# Single mutations in a nanobody designed against FliS

The target was the flagellar secretion chaperone FliS from Xanthomonadaceae.

Target sequence: MTNRTKGTPIPVCEPDPHAQVALLLQGAVHRGHIAGRALQSKDAKGCARAVMSALRIIDTLHAALDPRAGEIANRLQYLYSYVALRMLEGHGSSDPVPIAEATQLLAEIASGWAAIPLEQRAGPAIAA

Starting nanobody, numbered sequentially along the chain: EVQLVESGGGLVQAGGSLRLSCVASGITLSNGNYAWYRQPPGNERDWVATIHGDNPNYADSVKGRFTVSRDNAKNTLYLQMNSLEPEDTATYYCWDISRFIWGQGTLVTVSS

This is the structural model for those sequences.
């Protein structure tokens, strides 16, 4: 082992849970857009990879829900499951419309998440 | 505690049929969202079918050969697999999409 010159990145401040969820939501939206473009290019394998990646991110978001939060956690669980269903249906039917729907819904969730005032972010129900 | 348990897998010759069962416990099956997935040996999981309410959808590779159904009285989701081919060899899983719960899987081996 002879030629390694990699440096360790400088550590940043520990990310807060709200920011972590926001990044996951943005990542899932990105994967939804990739899946839609893959179908328009008739790239079925690319669509499958993007959908499965999005589903893994959504599973992480779902696992981060705090069941003690009651109604908000229940509504997010429902929305995440609906997004997963629509992505699967679009992928399985080679139809970009359900994938675009799911991607738009994720973007709306991400926008609502980003708009939560700082004082309300302390609630454990919303934190990852 | 909530569980999904698949059964009905086994060895079958090409052209044969099998019916897989997914029995739910700790919950009552409803007009919800369920899926069947499979994992061929040494490969990634692959989607097979979903059922949303009474509306099934199928992957192109199984359309016309596989049928999803539900029996709420028995709390069971079914996958009827006809005209099986060696490429259908996989471990089959059911998934409660609404609750993000996976079953343990049941192995289907299709010999030529």

All structures and binding effects described here, however plausible, are predictions and were not measured.

1. The first candidate carried Arg99Lys in CDR3, and the modelled interface was essentially unchanged. Arg99 had only grazed target His62 and Gln77, and the lysine kept just the faint contact with His62. Binder Asn57 also came to rest against target Gly92, without evident benefit. Both side chains are long and positively charged, and neither was much engaged with FliS. The starting design remained the parent.

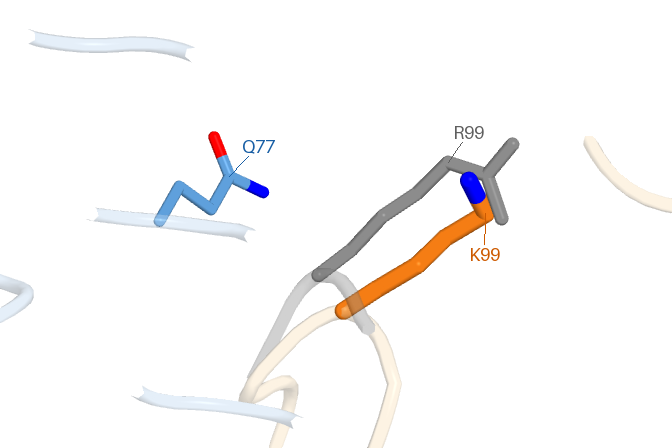
Arg99Lys near target Gln77, with the old side chain in gray, the new one in orange and target residues in blue. Each close-up shows one of several predicted models, with close polar atoms joined by dashes; the text counts only contacts that most of the models share.

2. Ser98Gly, also in CDR3, made no appreciable difference to the modelled interface. Ser98 formed a backbone hydrogen bond to target Gln77, and glycine preserved it. A main-chain bond does not require a side chain, which probably explains why the serine hydroxyl was dispensable.

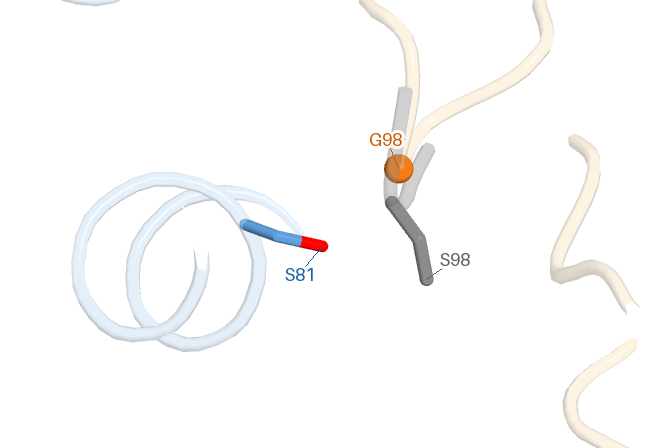
Ser98Gly shown with target Ser81.

3. With Ser98Thr, the modelled interface again held level. The branched threonine lost the backbone bond and lay in only light contact with target Gln77 and Ser81. That bond therefore appeared to contribute little by itself, and the parent kept its serine.

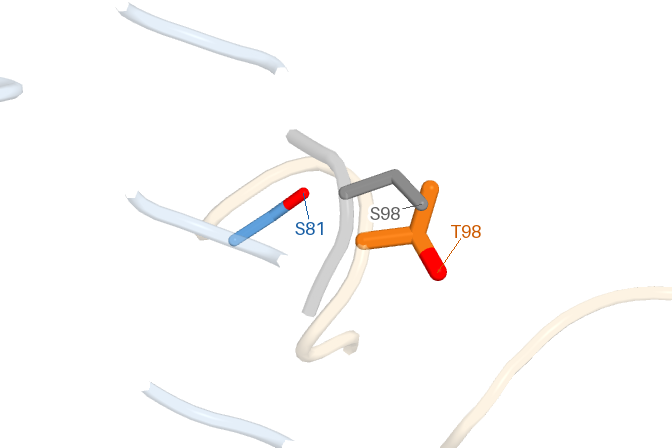
Ser98Thr beside target Ser81.

4. The modelled interface deteriorated with Phe100Leu. In the parent, this CDR3 ring lay against target Ile58, His62, Tyr80 and Ser81, the widest set of contacts made by any binder residue. The leucine candidate could not be placed reliably on FliS, so its contacts were unknown. Leucine is hydrophobic but smaller and not flat, and it plausibly covered this partly aromatic patch less well.

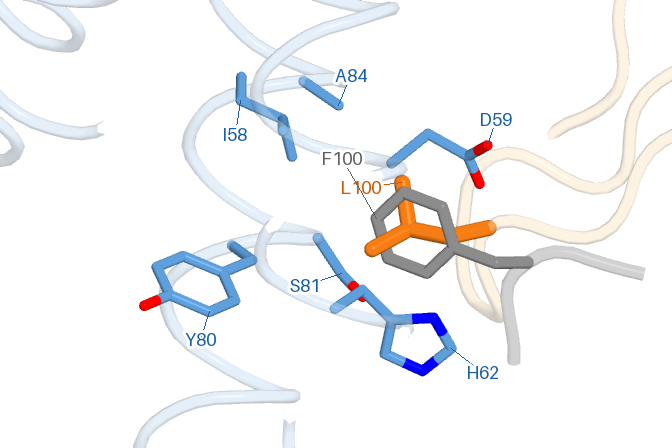
Phe100Leu among target Ile58, Asp59, His62, Tyr80, Ser81 and Ala84.

5. Ser98Pro caused the modelled interface to deteriorate. Where serine had made its backbone bond to target Gln77, proline yielded no dependable binding geometry. Proline lacks an amide hydrogen and restricts the main chain. Since threonine had lost the bond harmlessly, distortion of CDR3 seemed the likelier cause.

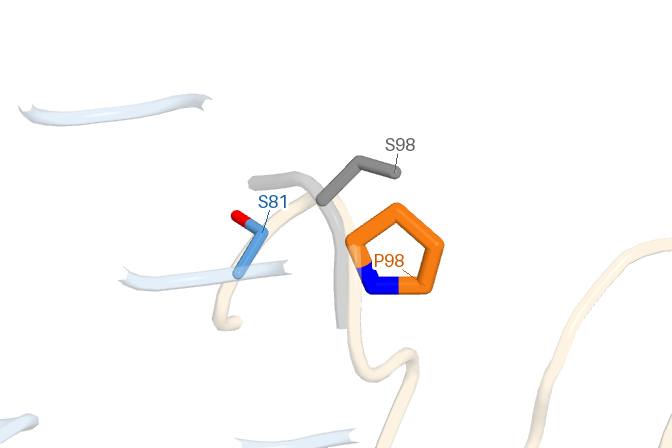
Ser98Pro and target Ser81.

6. Asn57Thr, in CDR2, left the modelled interface about where it was. The hydrogen bond from Asn57 to target Glu89 gave way to a marginal contact with the same residue. This suggested that the bond was not essential and that another small polar side chain could serve. The mutation was not retained.

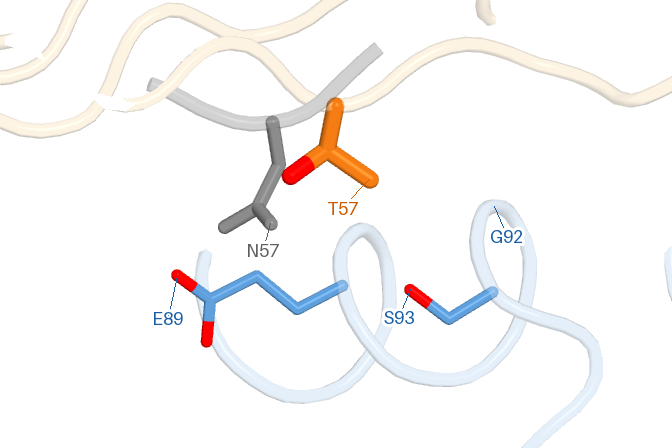
Asn57Thr with target Glu89, Gly92 and Ser93.

7. No clear change in the modelled interface followed Tyr58Phe. This CDR2 tyrosine had only brushed target Gly92, and without its hydroxyl the ring made no consistent contact with FliS. Binder Trp47 gained contact with target Met52, and binder Asn57 with target Gly92, but these shifts brought no net advantage. The starting design stayed as the parent.

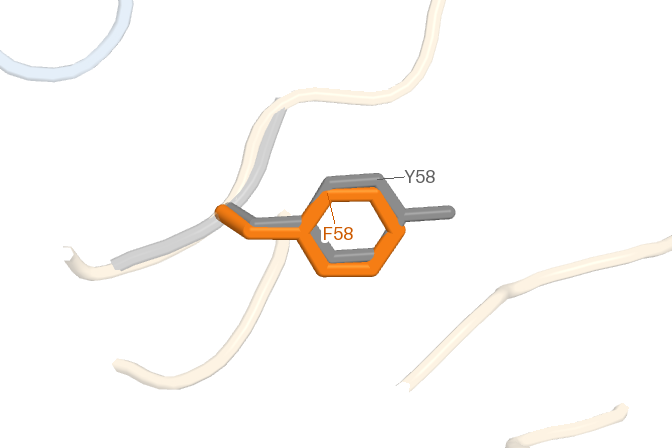
Tyr58Phe, with the old binder laid onto the new pose and no target residue close enough to be drawn.

8. Pro56Thr improved the modelled interface. Neither proline nor threonine at this CDR2 position made a persistent contact with FliS, so direct contacts did not explain the gain. Replacing proline frees the backbone and restores an amide hydrogen, which may have let the loop settle more favorably. This candidate became the parent.

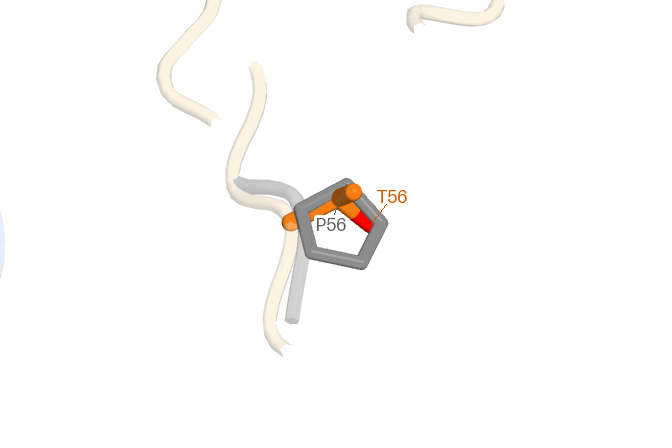
Pro56Thr, with the old binder laid onto the new pose and no target residue within drawing range.

9. On introduction of Trp95Glu in CDR3, the modelled interface deteriorated sharply. Trp95 had made only slight contact with target Ala84, yet the glutamate candidate had no trustworthy pose. The large ring may have supported the binder's own loop structure, and a charge may have been costly in such a nonpolar setting. Sparse contact with the target was thus no guarantee that a residue could be replaced.

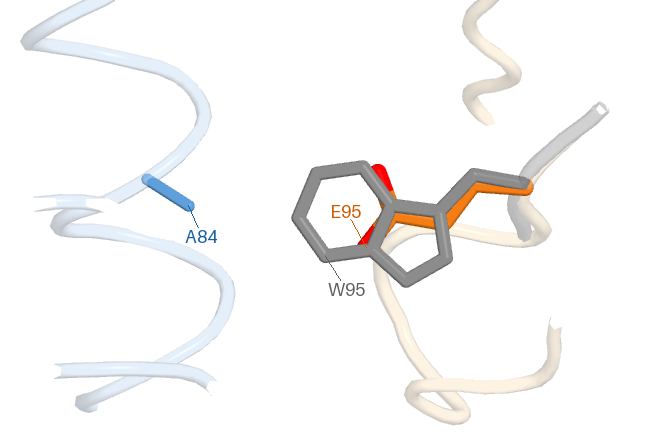
Trp95Glu near target Ala84, with the variant laid onto the earlier design's pose.

10. Asn57Gly led to a deterioration of the modelled interface. In the current parent, Asn57 lightly touched target Gly92 and Ser93, whereas with glycine the placement of the binder became uncertain. Threonine had been tolerated here in the starting design, so the loss may have reflected removal of the side chain altogether, or excess flexibility in CDR2.

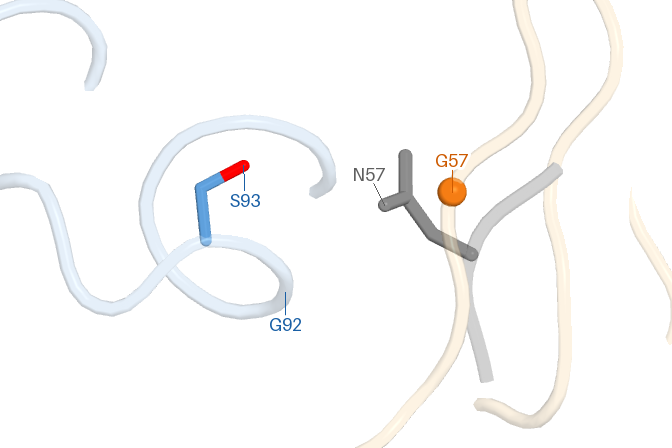
Asn57Gly next to target Gly92 and Ser93.

11. The modelled interface improved with Ser98Asn. Ser98 in this parent only skimmed target Gln77 and Ser81, and asparagine recovered the backbone hydrogen bond to Gln77. The bond was an incomplete explanation, because its presence or absence had mattered little with glycine and threonine. The neutral amide may also have suited the local shape of the loop. The new parent carried Pro56Thr + Ser98Asn.

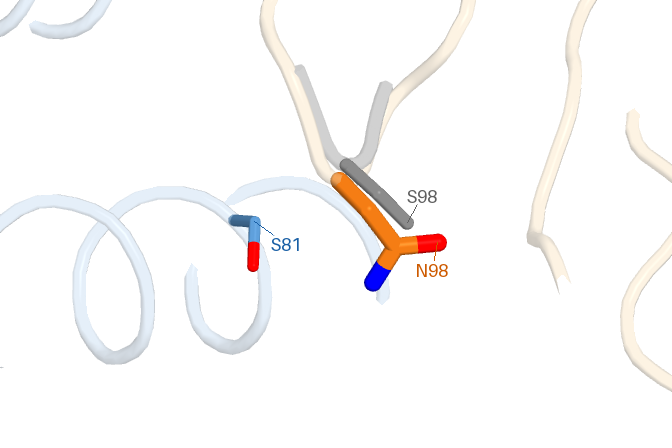
Ser98Asn alongside target Ser81.

12. His52Asn, in CDR2, had a neutral effect on the modelled interface. Histidine lay against target Leu85 and hydrogen-bonded to target Glu89, and asparagine did both as well. Binder Asn33 additionally moved against Leu85. An amide can donate a hydrogen bond to a carboxylate much as an imidazole can, which probably made the two equivalent. The parent kept His52.

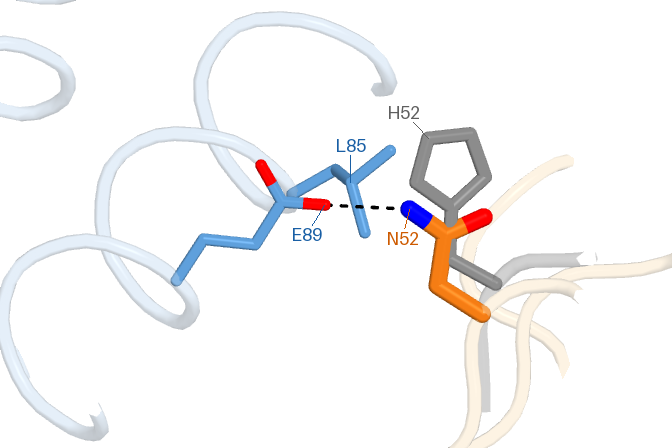
His52Asn with target Leu85 and Glu89.

13. Asn33Thr, in CDR1, produced a large deterioration in the modelled interface. Asn33 had been in only glancing contact with target Leu85, and no reliable complex emerged with threonine. So small a contact did not account for the size of the effect. Threonine branches close to the backbone and may have crowded neighboring loops or removed internal hydrogen bonds made by the amide.

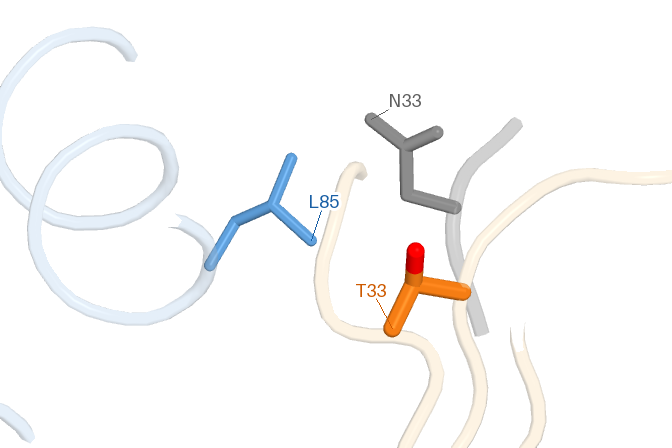
Asn33Thr beside target Leu85.

14. With Asn98Glu, the modelled interface deteriorated. The backbone hydrogen bond to target Gln77 was present both before and after, so the contacts offered no explanation. The longer, negatively charged side chain was presumably less suitable here than a compact neutral one, and Asn98 was kept.

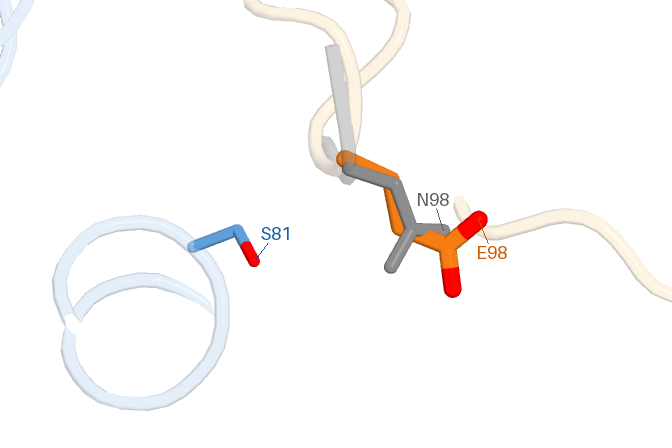
Asn98Glu near target Ser81.

15. Asn57Tyr improved the modelled interface markedly. Asn57 had been hydrogen-bonded to target Ser93, whereas the tyrosine lay against both Glu89 and Ser93 of the target. Binder Asn33 also settled against target Leu85. The broad ring probably covered more of this helical surface than a small polar group could, consistent with the neutral result for threonine and the loss with glycine. The parent now carried Pro56Thr + Asn57Tyr + Ser98Asn.

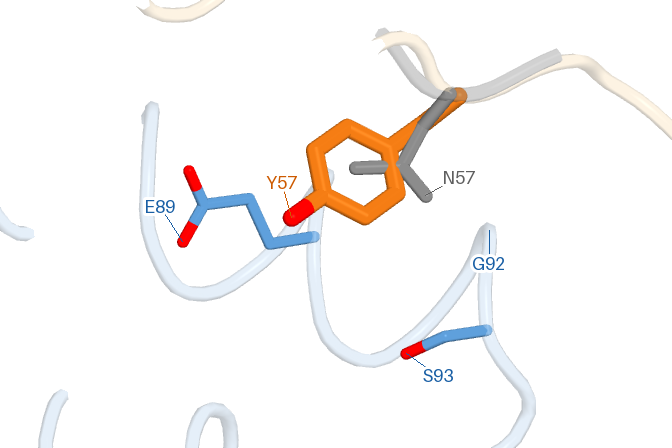
Asn57Tyr with target Glu89, Gly92 and Ser93.

16. Tested in this parent, His52Asn neither improved nor degraded the modelled interface appreciably. His52 rested against target Leu85 and Glu89 and hydrogen-bonded to the latter. Asparagine gave up the packing against Glu89 but kept the bond and the Leu85 contact, suggesting that those two were the useful features. Histidine was again retained.

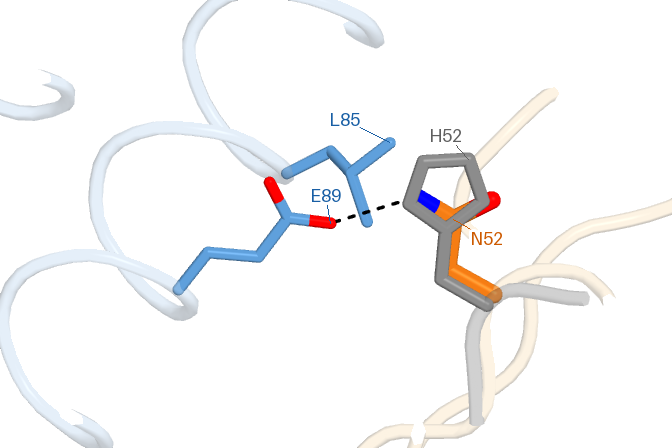
His52Asn in the Tyr57 parent, shown with target Leu85 and Glu89.

17. When Phe100Leu was introduced into the same parent, the modelled interface deteriorated severely. Phenylalanine contacted target Ile58, His62, Gln77, Tyr80 and Ser81, of which leucine reached only His62 and Ser81. Binder Ile97 lost its contact with target Ser81, and binder Lys63 lost its hydrogen bond to the backbone of target Gly92. New contacts from binder Tyr57 to target Gly92 and from binder Trp95 to target Ala84 did not compensate. These scattered changes suggested that the ring helped to position the whole nanobody.

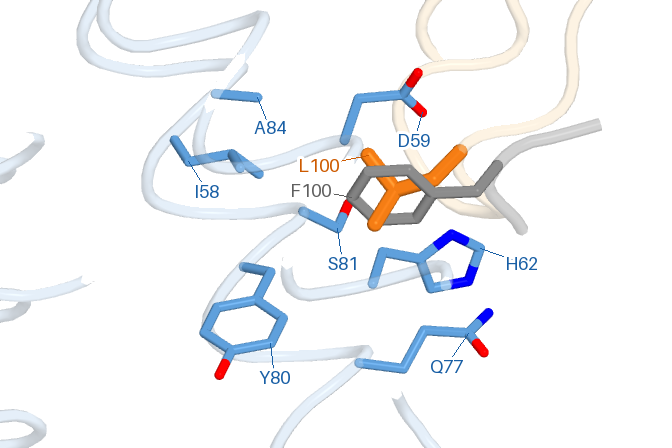
Phe100Leu surrounded by target Ile58, Asp59, His62, Gln77, Tyr80, Ser81 and Ala84.

The best design was candidate 15, Pro56Thr + Asn57Tyr + Ser98Asn. Its modelled interface was greatly improved over that of the starting design and was predicted with confidence.

Final sequence: EVQLVESGGGLVQAGGSLRLSCVASGITLSNGNYAWYRQPPGNERDWVATIHGDNTYYADSVKGRFTVSRDNAKNTLYLQMNSLEPEDTATYYCWDINRFIWGQGTLVTVSS

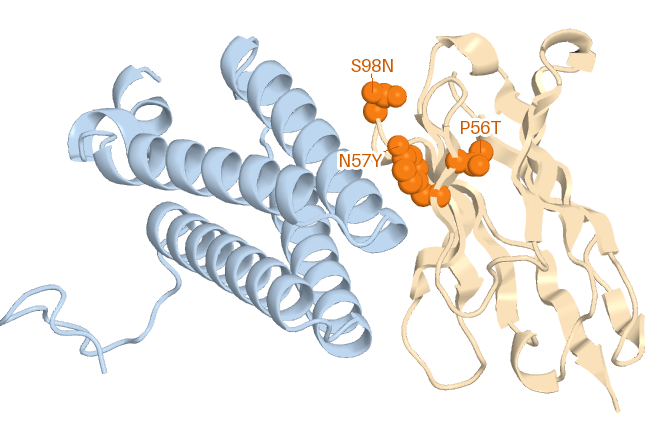
The final complex, with the target in pale blue, the binder in pale orange and the side chains that differ from the start as orange spheres.

Against this helical face of FliS, the predictions favored aromatic side chains at two binder positions: Phe100 over target Ile58, His62, Gln77, Tyr80 and Ser81, and Tyr57 over target Glu89 and Ser93. Between them, binder Asn33, His52 and Ile97 gathered around target Leu85. Position 52 accepted histidine or asparagine, each able to hydrogen-bond to target Glu89.

The binder framework also took part, although its residues were not varied. Trp47 covered target Met52, Leu88, His91 and Gly92, Glu44 formed a salt bridge with target Arg56, and Lys63 bonded to the backbone of target Gly92.

Among binder positions with little direct contact, the predictions favored threonine over proline at 56, a neutral asparagine at 98 and retention of Trp95. They disfavored leucine at 100, glycine at 57, proline or glutamate at 98 and, strongly, glutamate at 95 and threonine at 33.